# A minibinder against a DUF309 domain-containing protein from Chryseomicrobium

Target sequence: MHLAKRPEFREFLYNFYVTKDYFECHEVLEDLWKEIAPRDKQHLVVGFVLLSTGLYHWRRENFAGAKRSLEKAQTLFVMNQQELEKLLNFTKLVEDVELRISLIEELKAYQPMTFQFHEQELTDYVATFPQSSVVEDSIVNRHLLRDRSEVVEARLKALAKRNKH

Starting binder: SKKDLIEDLKLFGKKLEKNPEAQRLEKKVIKLIKNNGSEEEAEKLIEELAEFMKKNPPLYIVVFVIILKIARYYGKELRKIAKKILE

Predicted structure:
Amino acid sequence: MHLAKRPEFREFLYNFYVTKDYFECHEVLEDLWKEIAPRDKQHLVVGFVLLSTGLYHWRRENFAGAKRSLEKAQTLFVMNQQELEKLLNFTKLVEDVELRISLIEELKAYQPMTFQFHEQELTDYVATFPQSSVVEDSIVNRHLLRDRSEVVEARLKALAKRNKH
Amino acid sequence: SKKDLIEDLKLFGKKLEKNPEAQRLEKKVIKLIKNNGSEEEAEKLIEELAEFMKKNPPLYIVVFVIILKIARYYGKELRKIAKKILE
Repeated sequence: MHLAKRPEFREFLYNFYVTKDYFECHEVLEDLWKEIAPRDKQHLVVGFVLLSTGLYHWRRENFAGAKRSLEKAQTLFVMNQQELEKLLNFTKLVEDVELRISLIEELKAYQPMTFQFHEQELTDYVATFPQSSVVEDSIVNRHLLRDRSEVVEARLKALAKRNKH
Repeated sequence: SKKDLIEDLKLFGKKLEKNPEAQRLEKKVIKLIKNNGSEEEAEKLIEELAEFMKKNPPLYIVVFVIILKIARYYGKELRKIAKKILE
């Protein structure tokens, strides 16, 4: 399946880069995963779910949750190296995740992340994004109405359990 | 955690399954972690892994990440040493 042509992946990129709504990133990517690779617990899309979850936890200063999620994302990215190399600069992806794990271990403030795509269509698409955006408190604190971290962790634990089978 | 690290290492075993030397090194890594091996033992194993990955370009990134996972498990001093070995 050609991920660069999926509207769900582009919707993920918009939210990942612009709104920084990592809960929405998770929902969009989960829908994509169900469509293109149901039951593939090691699929690269699960890596992007875990990356989004890691940044969600980090911004909220859940350093332990952030570290665990990013370490699992890195593992899945490595397991999917062949496919990811076609989409983006894979070495940069692994290194950018490693940097963030190191910053988290030092209790440093959250940093957003971007990708270096090989696909011209995706490169052009992200080039249309505004250079900066203000993250609204409602997005950062979405879990106050319900425990977002518990919901996200439960979904990721279910995905991780399936990866063990 | 120790459990999480061992699970990740076992997943990487799938990427190493066609290379007998890689499998041998992977088993040594898992044994090191399970047996609470010393930092000195971990450093020596990282040196072996680094030498292996330089001779095996298709496995370079997976072994690179294995080295980093070992180093992170042991702490800051081993991470510094691992980065120097990886230069």

None of these binders has been made or tested, and all structures and binding effects are computed predictions.

## Binder helices 1 and 4 along target residues 75 to 91

The first candidate carries Lys14→Asp in binder helix 1, where the lysine has no steady target contact. Following this mutation, the binder is predicted to bind more weakly than the reference, meaning the best design so far, here the starting one. Aspartate makes no steady contact either, so contacts do not explain the loss. A mutation is kept only when it improves on the reference.

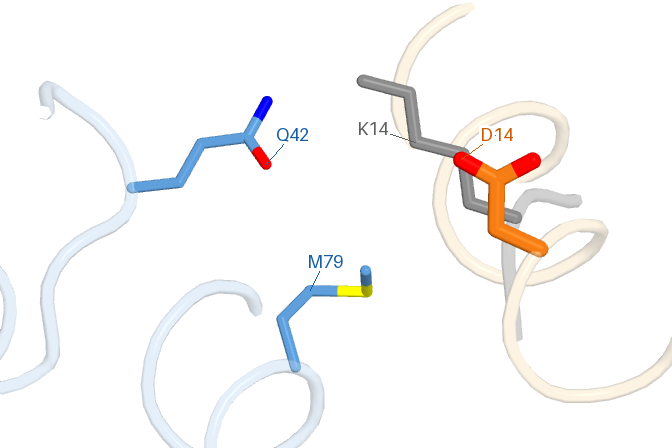
Lys14→Asp near target Gln42 and Met79, with the old side chain gray, the new one orange and target residues blue. In every panel, a dashed line is a polar contact in that particular model; a bond that most other predictions lack is treated as absent in the text.

Asp8→Glu lengthens a helix 1 side chain that hydrogen-bonds to target Thr75 and packs against it. The modelled complex is less tight than the reference. Glutamate keeps these interactions, but binder Lys15 leaves target Val78, perhaps because the extra methylene nudges the helix.

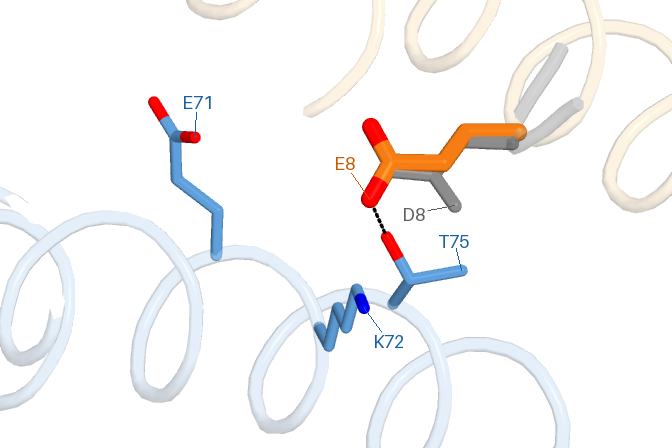
Asp8→Glu with target Glu71, Lys72 and Thr75.

In helix 4, Ile61→Asn replaces a hydrophobic residue resting on target Phe90. Predicted binding is far looser. Asparagine touches Phe90 and Gln81 and hydrogen-bonds to Thr91, while binder Phe64 gains contacts and Lys15 loses Val78. A new hydrogen bond probably cannot repay the loss of nonpolar surface beside an aromatic ring.

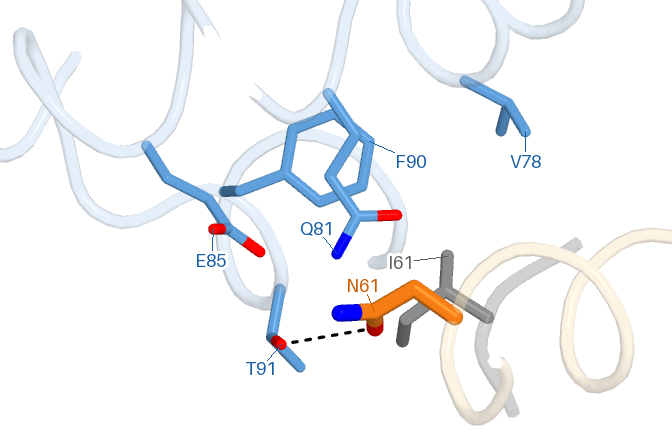
Ile61→Asn with target Val78, Gln81, Glu85, Phe90 and Thr91.

Phe12→Asp changes the helix 1 ring that covers target Thr75, Val78 and Met79. Binding is predicted to be severely impaired. The model cannot place this binder with confidence, so its contacts are unknown. Burying a carboxylate against this largely nonpolar patch would be costly, which is the likely cause.

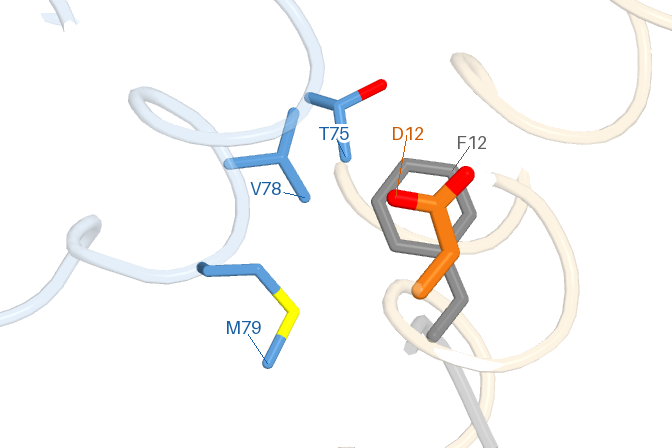
Phe12→Asp, laid onto the reference pose, with target Thr75, Val78 and Met79.

Asp8→Phe puts a ring in place of the hydrogen-bonding partner of target Thr75. With this mutation, the binder is expected to bind much more weakly. The pose shifts: Phe8 lies on Val78, binder Lys15 and Val62 lose their packing, and binder Asp4 approaches the like charges of target Glu71 and Glu98. The ring seems too bulky for the original arrangement.

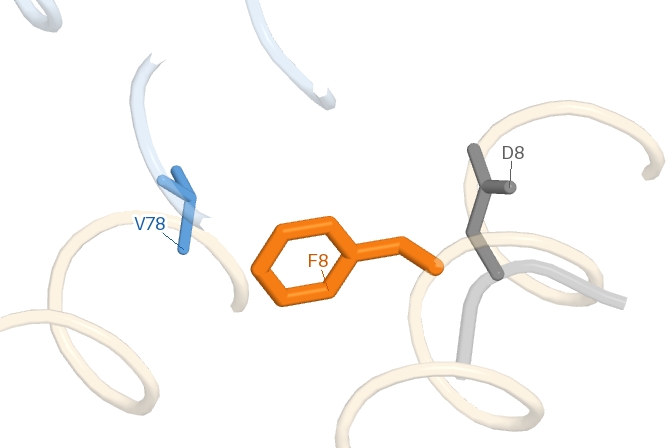
Asp8→Phe with target Val78, the old binder laid onto the new pose.

## Helix 4 opposite target Gln74, Val78 and Glu98

Leu68→Met alters a binder residue that packs against target Glu98. This complex is predicted to be tighter than the reference. Methionine stays on Glu98, and binder Phe64 now meets Glu95 and Glu98, although Asp8 loses its hold on Thr75 and binder Arg72 its hydrogen bond to Gln74. The flexible, unbranched chain may let helix 4 settle more closely. The Met68 candidate becomes the reference.

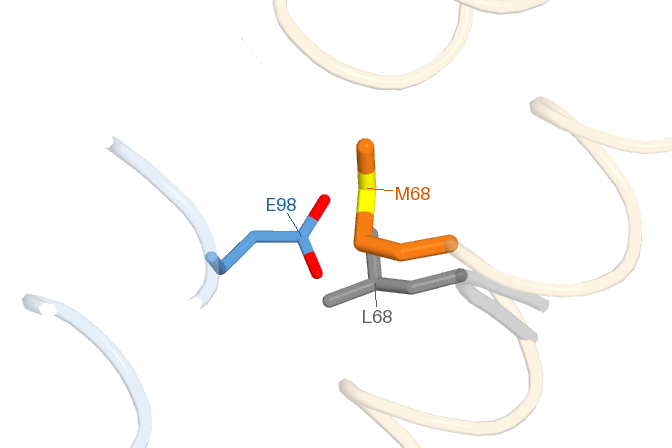
Leu68→Met with target Glu98.

Val65→Leu enlarges a binder side chain seated on target Gln74 and Val78. Here the prediction is much looser binding. Leucine keeps Gln74 but trades Val78 for Val94. Binder Arg72 gains polar partners, yet Phe12 and Lys15 lose Met79, and Ile61 loses Thr91. The larger residue probably disturbs the packing around it.

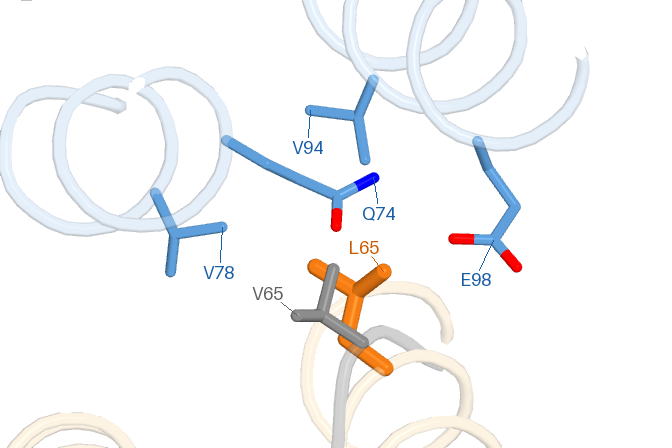
Val65→Leu with target Gln74, Val78, Val94 and Glu98.

Val65→Tyr tries an aromatic residue at the same seat on Gln74 and Val78. Computed binding is greatly impaired. Tyrosine touches both and reaches Val94, but the pose shifts. Helix 1 forms salt bridges with target Arg68 and Lys72, while binder Lys15 and Ile61 lose packing contacts. Together with leucine, this suggests that position 65 has little spare room.

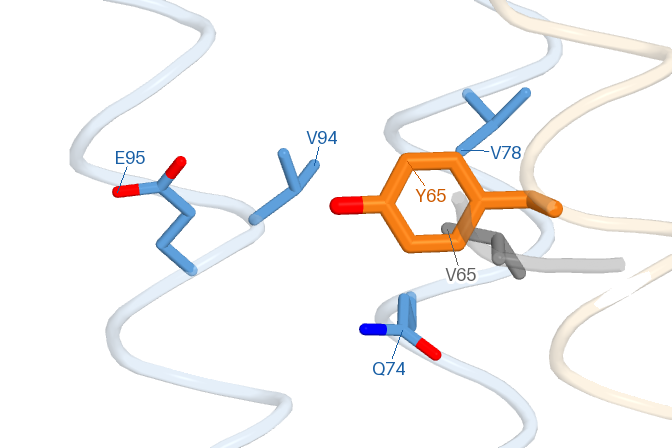
Val65→Tyr with target Gln74, Val78, Val94 and Glu95.

## Around target Thr75 and Met79

Asp8→Glu is now made in the Met68 reference, where the aspartate only grazes target Thr75. After the mutation, predicted binding is weaker. Glutamate does restore the hydrogen bond to Thr75, so the contacts alone do not account for the result. Fixing a longer, more flexible chain in place may cost more than the bond returns.

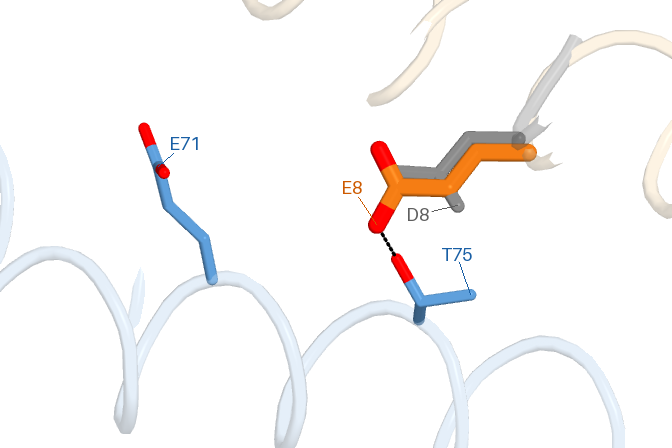
Asp8→Glu with target Glu71 and Thr75.

Leu11→Gln changes a helix 1 residue lying against target Met79. The resulting complex is modelled as less tight than the reference. Glutamine still touches Met79, but its polar amide is presumably a poorer partner than leucine for a nonpolar thioether.

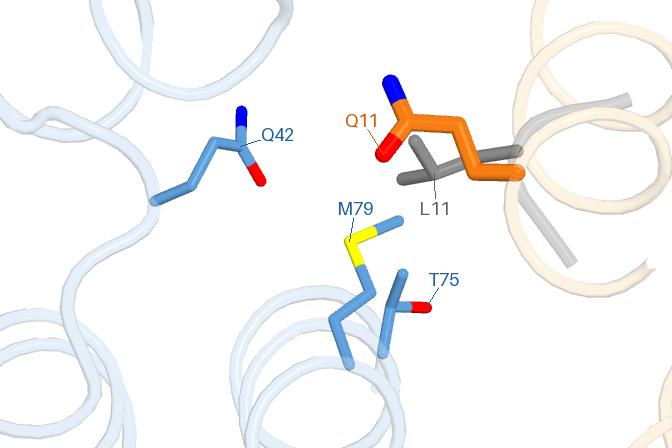
Leu11→Gln with target Gln42, Thr75 and Met79.

Lys69→Arg keeps the charge of a helix 4 residue that hydrogen-bonds to target Thr75. This candidate is predicted to bind more tightly. Arginine hydrogen-bonds to Gln74, Thr75 and the backbone of Glu71, and also packs against Glu71. Binder Asp8 regains Thr75 and Arg72 packs on Glu71, though Phe12 loses Met79. The broad guanidinium group can likely bridge acceptors that lysine's amine cannot span. The reference now carries Met68 and Arg69.

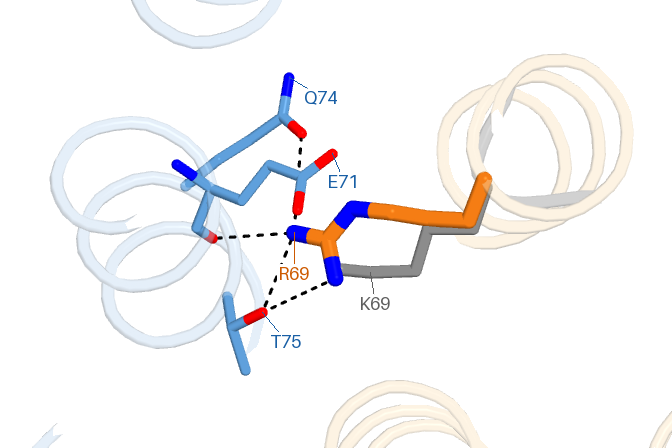
Lys69→Arg with target Glu71, Gln74 and Thr75.

## Helix 2 and the binder's N-terminus

Gln23→Lys adds a positive charge in helix 2, at a position with no steady target contact. Predicted binding is essentially unchanged. Lysine also stays clear of the target, probably too far away for its charge to matter.

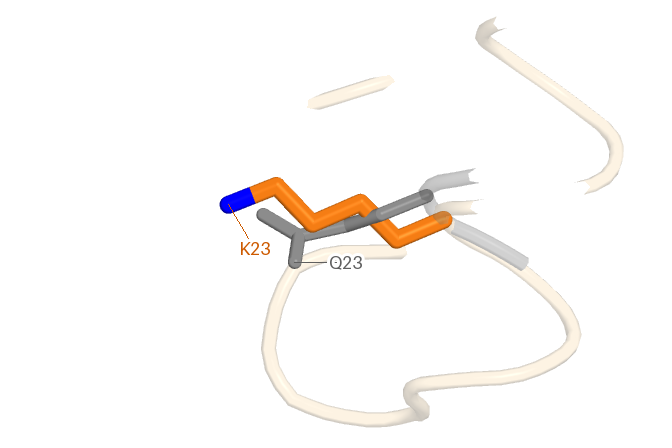
Gln23→Lys, with no target residue close enough to draw.

Glu26→Gly removes a helix 2 side chain that likewise lacks a steady target partner. Following it, the binder is expected to bind about as strongly as before. Glycine makes no steady contact either, and its general tendency to weaken helices has no evident effect here.

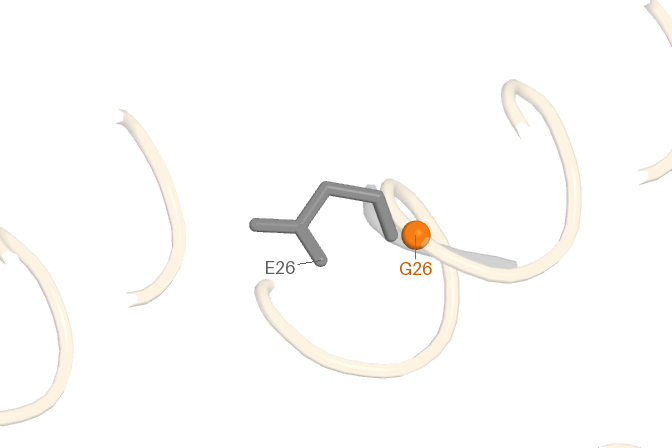
Glu26→Gly, with no target residue within drawing range.

Ser1→Asn changes the binder's first residue, which has no lasting contact with the target. The modelled complex is about as tight as the reference. Asparagine finds no steady partner, as seems reasonable for a loose chain end.

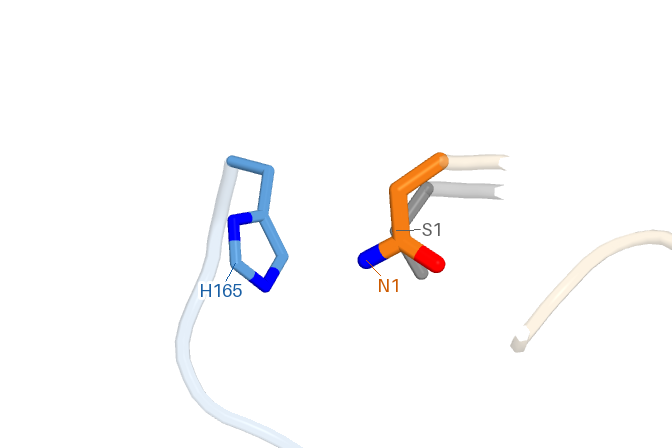
Ser1→Asn with target His165.

## The target helix from Glu71 to Met79

Phe12→Leu shrinks the binder residue that now rests on target Thr75 and Val78. The candidate is predicted to bind much like the reference, which retains Phe12. Leucine keeps the same partners. Binder Leu11 moves from Met79 to Thr75, Lys14 meets Met79, and Asp8 lets go of Thr75. Set beside the aspartate result, this suggests that position 12 needs hydrophobic bulk but not necessarily a ring.

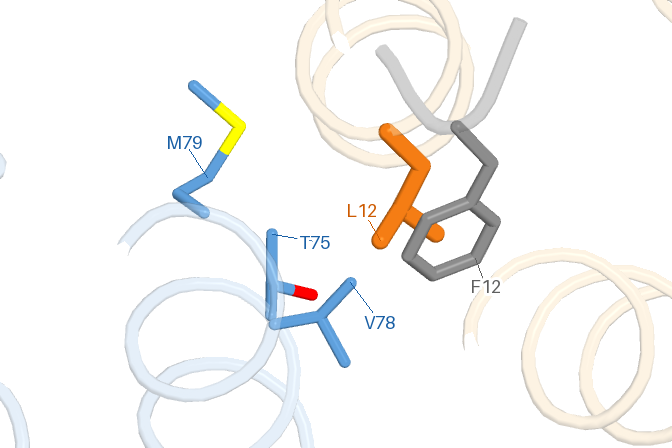
Phe12→Leu with target Thr75, Val78 and Met79.

Asp8→Glu is made in the Met68 and Arg69 reference, where aspartate both hydrogen-bonds to target Thr75 and packs against it. Computed binding is impaired. Glutamate keeps the hydrogen bond without the packing, and binder Arg72 comes close to the like charge of target Lys67. Glutamate fares worse in every background tried, suggesting that the shorter chain fits better.

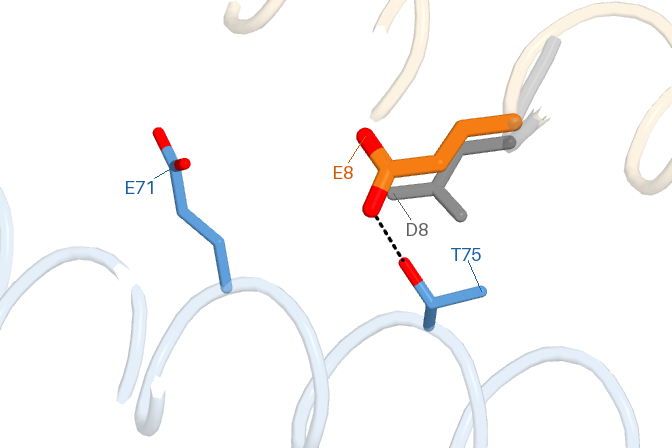
Asp8→Glu with target Glu71 and Thr75.

Arg69→Tyr replaces the binder residue linking target Glu71, Gln74 and Thr75. With tyrosine, the binder is predicted to bind more weakly. It hydrogen-bonds to the Glu71 backbone and to both the backbone and side chain of Thr75, and binder Phe64 gains Val94. However, the Gln74 bond and Glu71 packing disappear, along with a positive charge that probably suits this acidic neighbourhood.

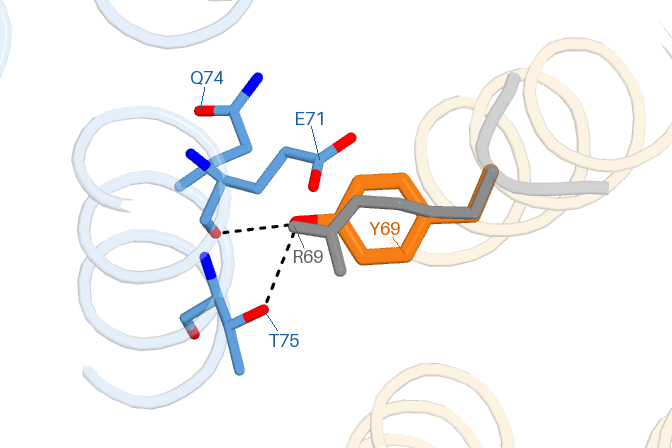
Arg69→Tyr with target Glu71, Gln74 and Thr75.

## What the target asks of a binder

The best design combines Leu68→Met and Lys69→Arg. It is predicted to bind far better than the starting binder, and its interface is modelled with confidence.

Final binder: SKKDLIEDLKLFGKKLEKNPEAQRLEKKVIKLIKNNGSEEEAEKLIEELAEFMKKNPPLYIVVFVIIMRIARYYGKELRKIAKKILE

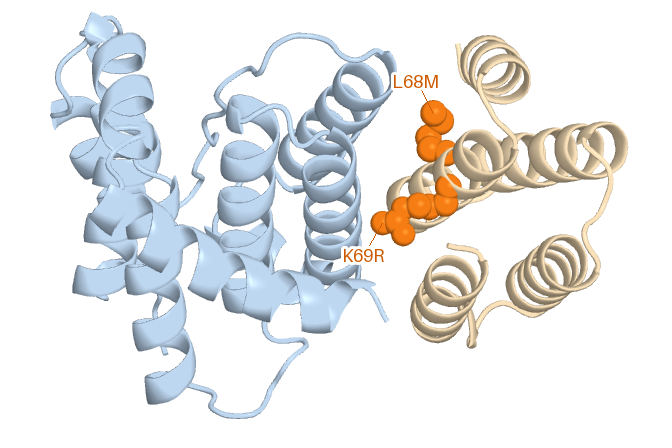
The final complex, with the target pale blue, the binder pale orange and the side chains that differ from the start as orange spheres.

The predictions favor nonpolar side chains over the target's hydrophobic patches: Leu11 on Met79, phenylalanine or leucine at position 12 on Thr75 and Val78, and Ile61 on Phe90, Thr91 and Val94. Binder Lys15 and Val62 add packing around Val78. Position 65, beside Gln74, does best as a compact valine, while flexible Met68 joins Phe64 against Glu98.

On the polar side, they favor a short Asp8 at target Thr75 and Arg69 bridging Glu71, Gln74 and Thr75. Binder Arg72 forms salt bridges with Glu71 and Glu98, and Arg79 with Glu105, though neither arginine is mutated here. Positions 1, 23 and 26 tolerate the changes tried.

The modelled results argue against polar replacements at binder positions 11, 12 and 61, larger residues at 8 and 65, aspartate at 14 and tyrosine in place of Arg69. They favor preserving the fit of helices 1 and 4 over adding an isolated hydrogen bond or salt bridge.